Student: The target is a Fur family ferric uptake regulator from Frankia: MRDRRPVGTAAAPAAAAHEAGPGRPDLAAAGIAELRALGERVTPARRAVLRVLAGTSEHLSVDDVLARADEIVPGLHRTTVYRAVETLGELGLVTHVHPDHGPAVYHLASSLTGSGHLHVRCRRCGEISDVPADLLDGVADRLARQLGFRLQPDHAALTGLCRTCAAAADPPGHPR

The starting minibinder is: GQAEPERAAWRMLHEAEELLDAEGRSTSPQEQREIIAEVRGMAAELRALNRAGPEPYSADALEEIQDLEAWVAQREREFRARE

All binding verdicts here are computed from predicted structures, and nothing is measured.

The first step is L20Y, at a helix 1 leucine that rests against the target's R41. What happens?

Tutor: Predicted affinity decreases sharply, and the binder has no reliable placement on the target. Tyrosine may be too bulky and rigid for the space beside that arginine. The starting design remains the baseline.

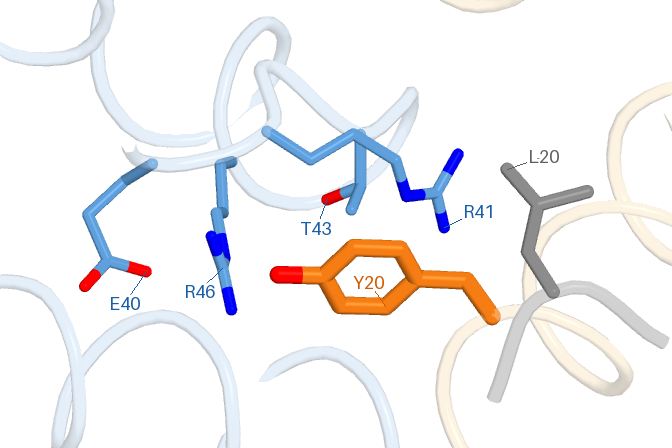
Close-up of L20Y, with the old side chain gray, the new one orange, and target residues E40, R41, T43 and R46 blue. The close-ups each come from a single predicted structure, whose polar contacts are dashed; only those that persist from model to model count as bonds in the text.

Student: In the binder's helix 3, E64 lies against target P44 and R47 and forms a salt bridge with the latter. What does E64R do?

Tutor: It is predicted to be very damaging, with no convincing bound arrangement. Reversing the charge probably turns attraction to the target's R47 into repulsion.

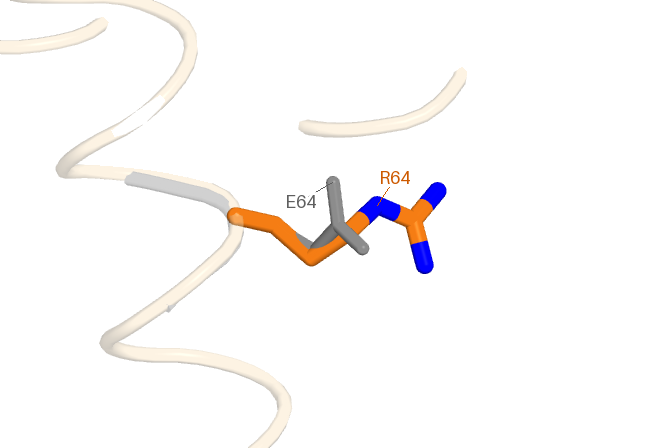
Close-up of E64R, with the old binder laid onto the new pose and no target residue near enough to draw.

Student: Further along that helix, W71 leans on the target's R41. How about W71Q?

Tutor: That variant is predicted to bind worse, and its position on the target is uncertain. Tryptophan offers an arginine a broad aromatic face, which glutamine presumably cannot replace.

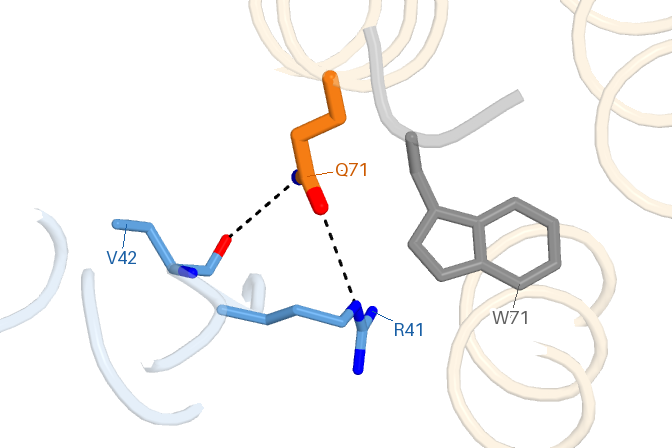
W71Q is shown beside target residues R41 and V42.

Student: And W71E, which puts an acid in place of the ring touching target R41?

Tutor: Predicted affinity decreases greatly, again without a dependable pose. Glutamate could in principle pair with arginine, so the result suggests that the ring's surface matters more here than an opposite charge.

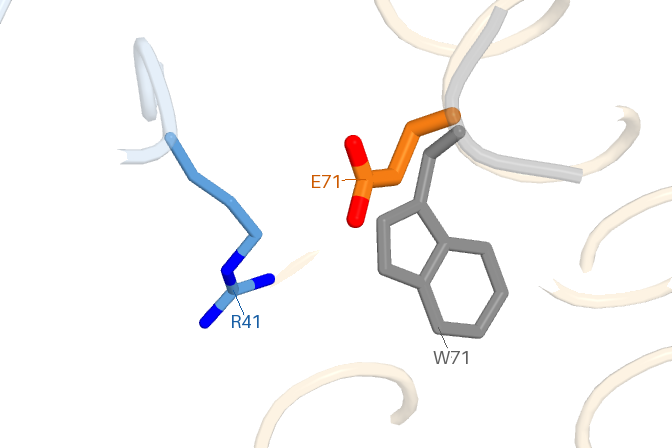
W71E is shown with the target's R41.

Student: The binder's D21, in helix 1, forms a salt bridge with the same arginine. What comes of D21E?

Tutor: This substitution is predicted to be helpful, and it joins the baseline. E21 only grazes target R41, but elsewhere the binder's R7 gains contact with target P74, and its W10 and H14 with target P44. Giving up the bridge may let helix 1 settle against those prolines, though the local contact alone does not explain the gain.

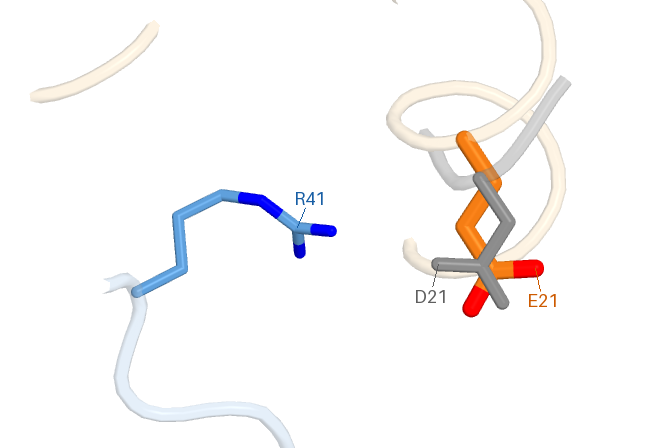
The view of D21E includes target residue R41.

Student: E63 in the binder's helix 3 makes a salt bridge with target R47. How does E63W fare?

Tutor: It is predicted to bind worse than the new baseline. The tryptophan lies against target V42 and R47, and the binder shifts. Its D67 trades salt bridges with target R36 and R47 for one with R41, while its H14 leaves target P44. The added packing apparently fails to repay the disturbed charge pairing.

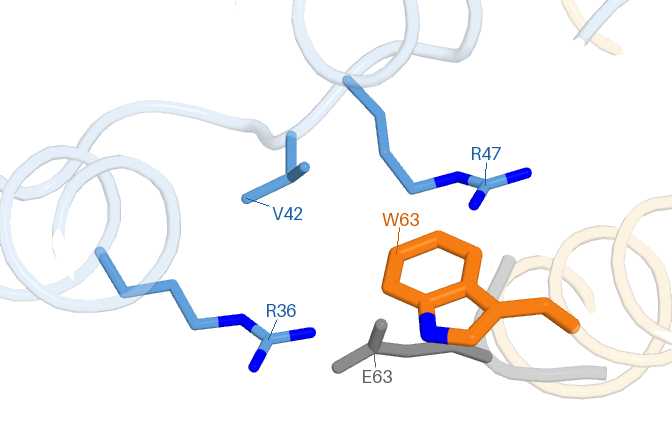
E63W appears among target residues R36, V42 and R47.

Student: Back at the binder's L20, which touches target R41, what is the effect of L20M?

Tutor: Predicted affinity decreases steeply, and no trustworthy pose emerges. Methionine is hydrophobic too, but longer and more flexible. Taken with the tyrosine result, this points to a need for leucine's compact, branched shape.

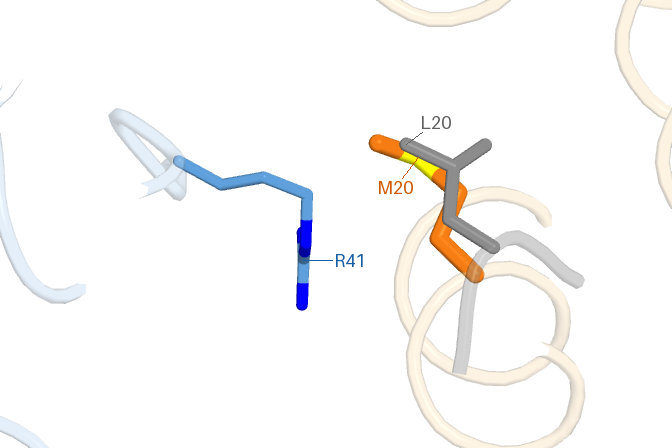
Close-up of L20M next to the target's R41.

Student: E17 in helix 1 forms a salt bridge with target R41 and sits against T43 and P44. What about E17K?

Tutor: It is predicted to be very harmful. The binder cannot be placed with confidence, plausibly because lysine brings a long, positively charged side chain up to the target's arginine.

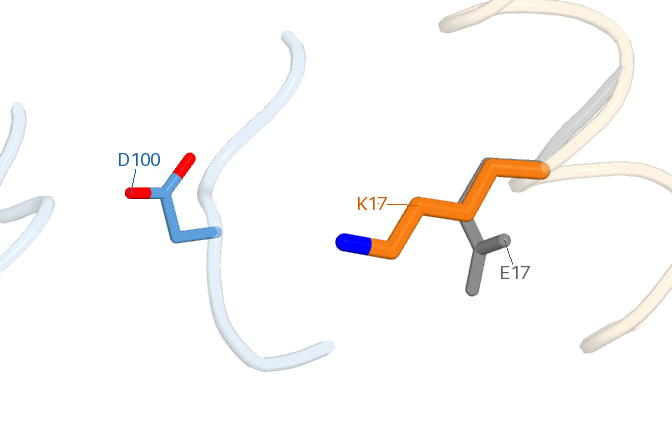
E17K is shown with target residue D100, the old binder laid onto the new pose.

Student: In the baseline, R7 of helix 1 has a salt bridge to target D70 and contacts P74. What follows from R7I?

Tutor: The variant is predicted to bind much worse. Isoleucine keeps no consistent contact with the target. It lacks the charge to pair with the aspartate and is probably too short to reach the proline.

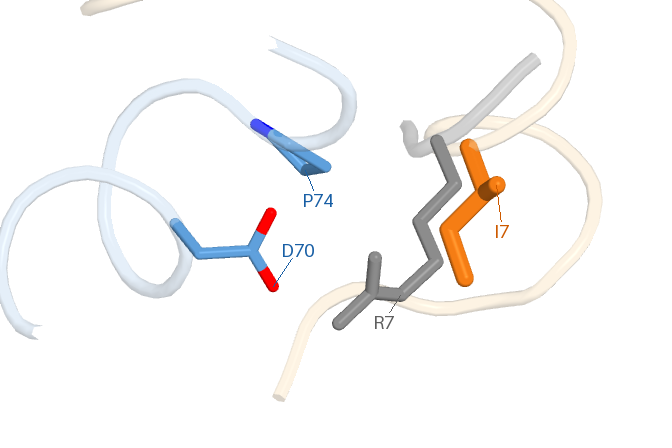
R7I appears with target residues D70 and P74.

Student: A turn along the helix, W10 nestles against the target's P44, V73 and P74. How does W10F compare?

Tutor: It is predicted to be severely damaging, and the binding arrangement becomes uncertain. An aromatic ring alone seems insufficient. The larger indole may be needed to span these separate stretches of the target chain.

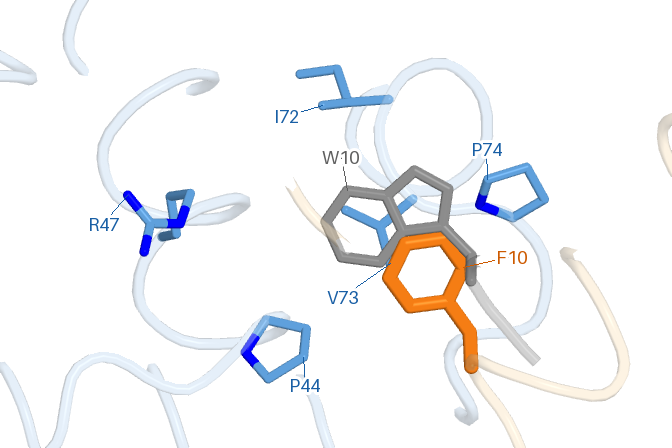
W10F is shown among target residues P44, R47, I72, V73 and P74.

Student: E17S replaces the binder glutamate that pairs with target R41 and touches T43 and P44. What is the result?

Tutor: Predicted affinity increases, so E17S is carried forward with D21E. Serine hydrogen-bonds to target R41 and still touches P44. In helix 3, the binder's D67 gains packing against target V42, and its W71 against target E40 and R41. A small polar residue may hold the arginine while leaving room for that helix to fit more closely.

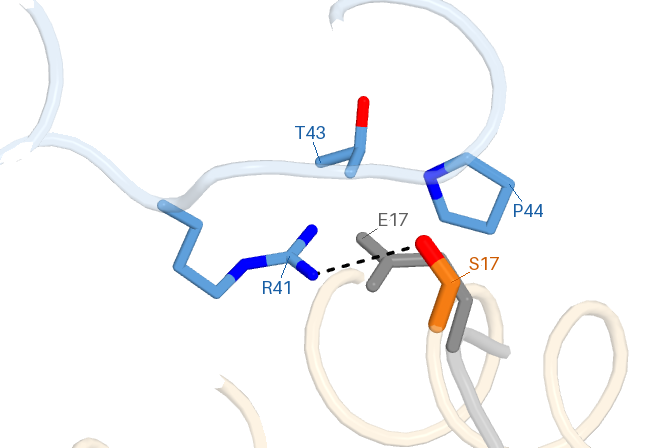
Close-up of E17S with target residues R41, T43 and P44.

Student: With the binder's W71 now lying against target E40 and R41, what does W71Y do?

Tutor: It brings a large decrease in predicted affinity. Tyrosine keeps the contact with target R41 but not E40, and the binder's D67 loses target V42. The smaller ring likely covers too little of this loop.

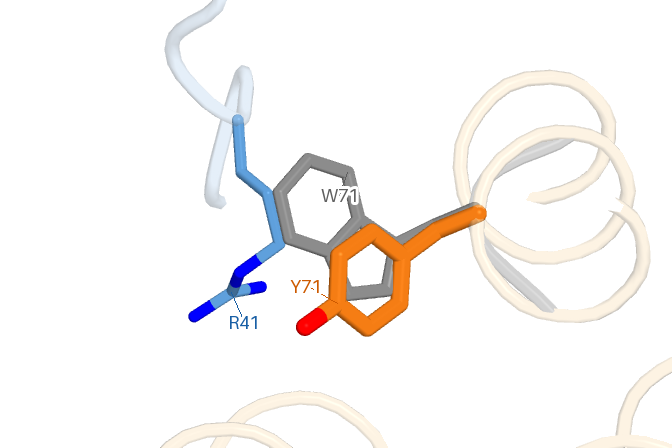
W71Y is shown by target R41, with the old binder laid onto the new pose.

Student: What if W71E is made on this baseline, where the tryptophan touches both target E40 and R41?

Tutor: It is again predicted to bind far worse. Glutamate scarcely reaches target R41, and the contact between binder D67 and target V42 disappears. Glutamine, tyrosine and glutamate all fall short here, consistent with a need for tryptophan's breadth.

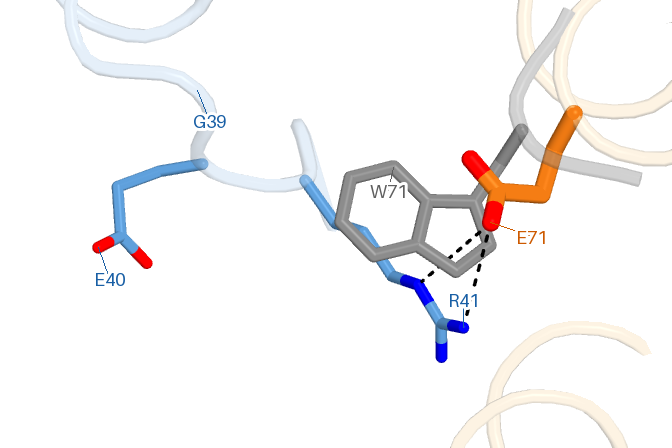
W71E appears alongside target residues G39, E40 and R41.

Student: The binder's E64 still rests on target P44 and forms a salt bridge with R47. How does E64Q turn out?

Tutor: This step is predicted to be advantageous and gives a new baseline. Glutamine stays against target P44 and hydrogen-bonds to both R47 and the backbone of V42, while the binder's W71 gains contact with target G39. Unlike a carboxylate, an amide can donate a hydrogen bond as well as accept one. That probably lets it engage the backbone without the repulsion expected from arginine at this position.

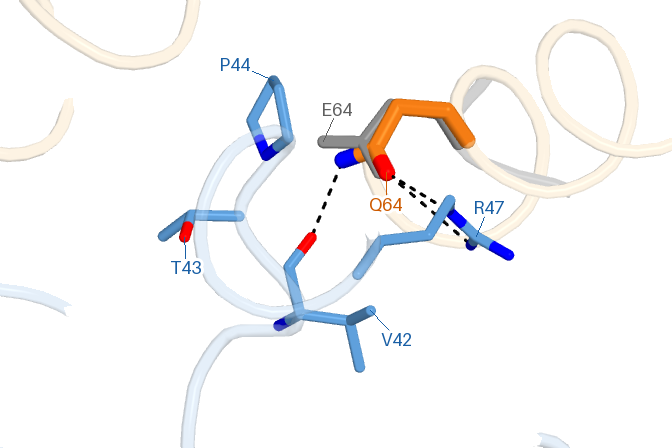
E64Q is shown with target residues V42, T43, P44 and R47.

Student: Its neighbour E63 has a salt bridge to target R47 too. What happens with E63I?

Tutor: That substitution is predicted to be highly harmful. Isoleucine touches target R47 but cannot pair with its charge. The binder's Q2 also loses a hydrogen bond to the backbone of target I72, and its D67 loses contact with target V42. As with tryptophan here, nonpolar packing seems a poor exchange for the salt bridge.

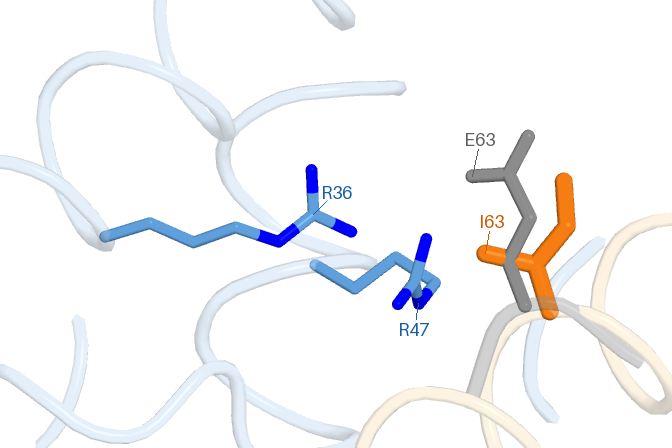
The view of E63I includes target residues R36 and R47.

Student: D60, also in helix 3, lies against target R47 and I72 and forms a salt bridge with R51. What about D60T?

Tutor: It is predicted to be tolerated, with essentially no change, so the baseline keeps D60. Threonine hydrogen-bonds to target R51, though the packing goes, as does the bond from binder Q2 to the backbone of target I72. A neutral polar contact may be enough at this spot.

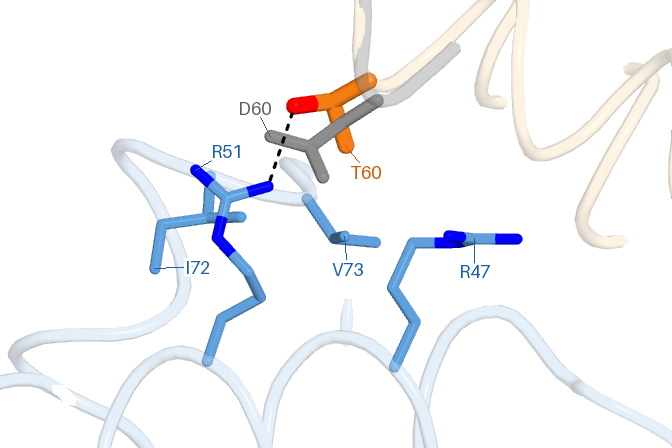
D60T appears among target residues R47, R51, I72 and V73.

Student: Which design is best overall?

Tutor: The one carrying E17S/D21E/E64Q, which is predicted to bind far better than the start and has a confidently modelled interface: GQAEPERAAWRMLHEASELLEAEGRSTSPQEQREIIAEVRGMAAELRALNRAGPEPYSADALEQIQDLEAWVAQREREFRARE

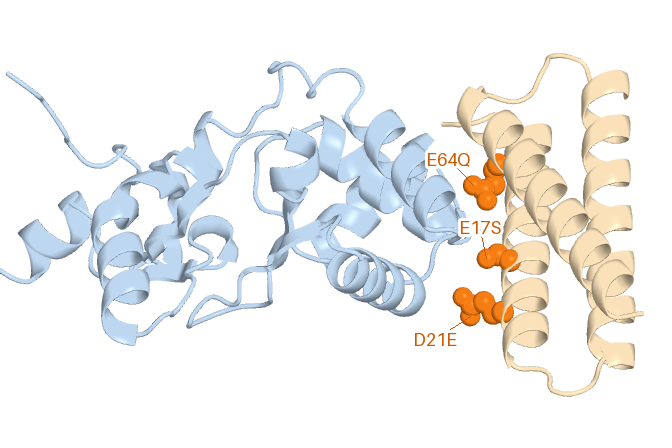
The whole final complex, with the target pale blue, the binder pale orange and the side chains that differ from the start as orange spheres.

Student: What does this target want from a binder, then?

Tutor: The predictions favor a binder that covers the target's P44, V73 and P74 while giving each nearby arginine a suitable partner. On the binder's helix 1, that means tryptophan at 10 across the prolines and arginine at 7 reaching target P74. Binder Q2 and H14 add hydrogen bonds to the target's backbone, though no substitution tests them.

Around target R41, shape appears to count for more than negative charge. The favored binder residues are a small polar serine at 17, leucine at 20, glutamate over aspartate at 21 despite little direct contact, and tryptophan at 71, spread across target G39, E40 and R41.

On helix 3, the predictions favor an acid at 63 for target R47 and an amide at 64 that also reaches the backbone of target V42. Binder D67 pairs with target R36 and R47 but is untested, while position 60 accepts aspartate or threonine opposite target R51. For predicted affinity, the things to avoid are positive charge at 17 or 64, hydrophobic replacements at 7 or 63, smaller side chains in place of either tryptophan, and longer or bulkier ones at 20.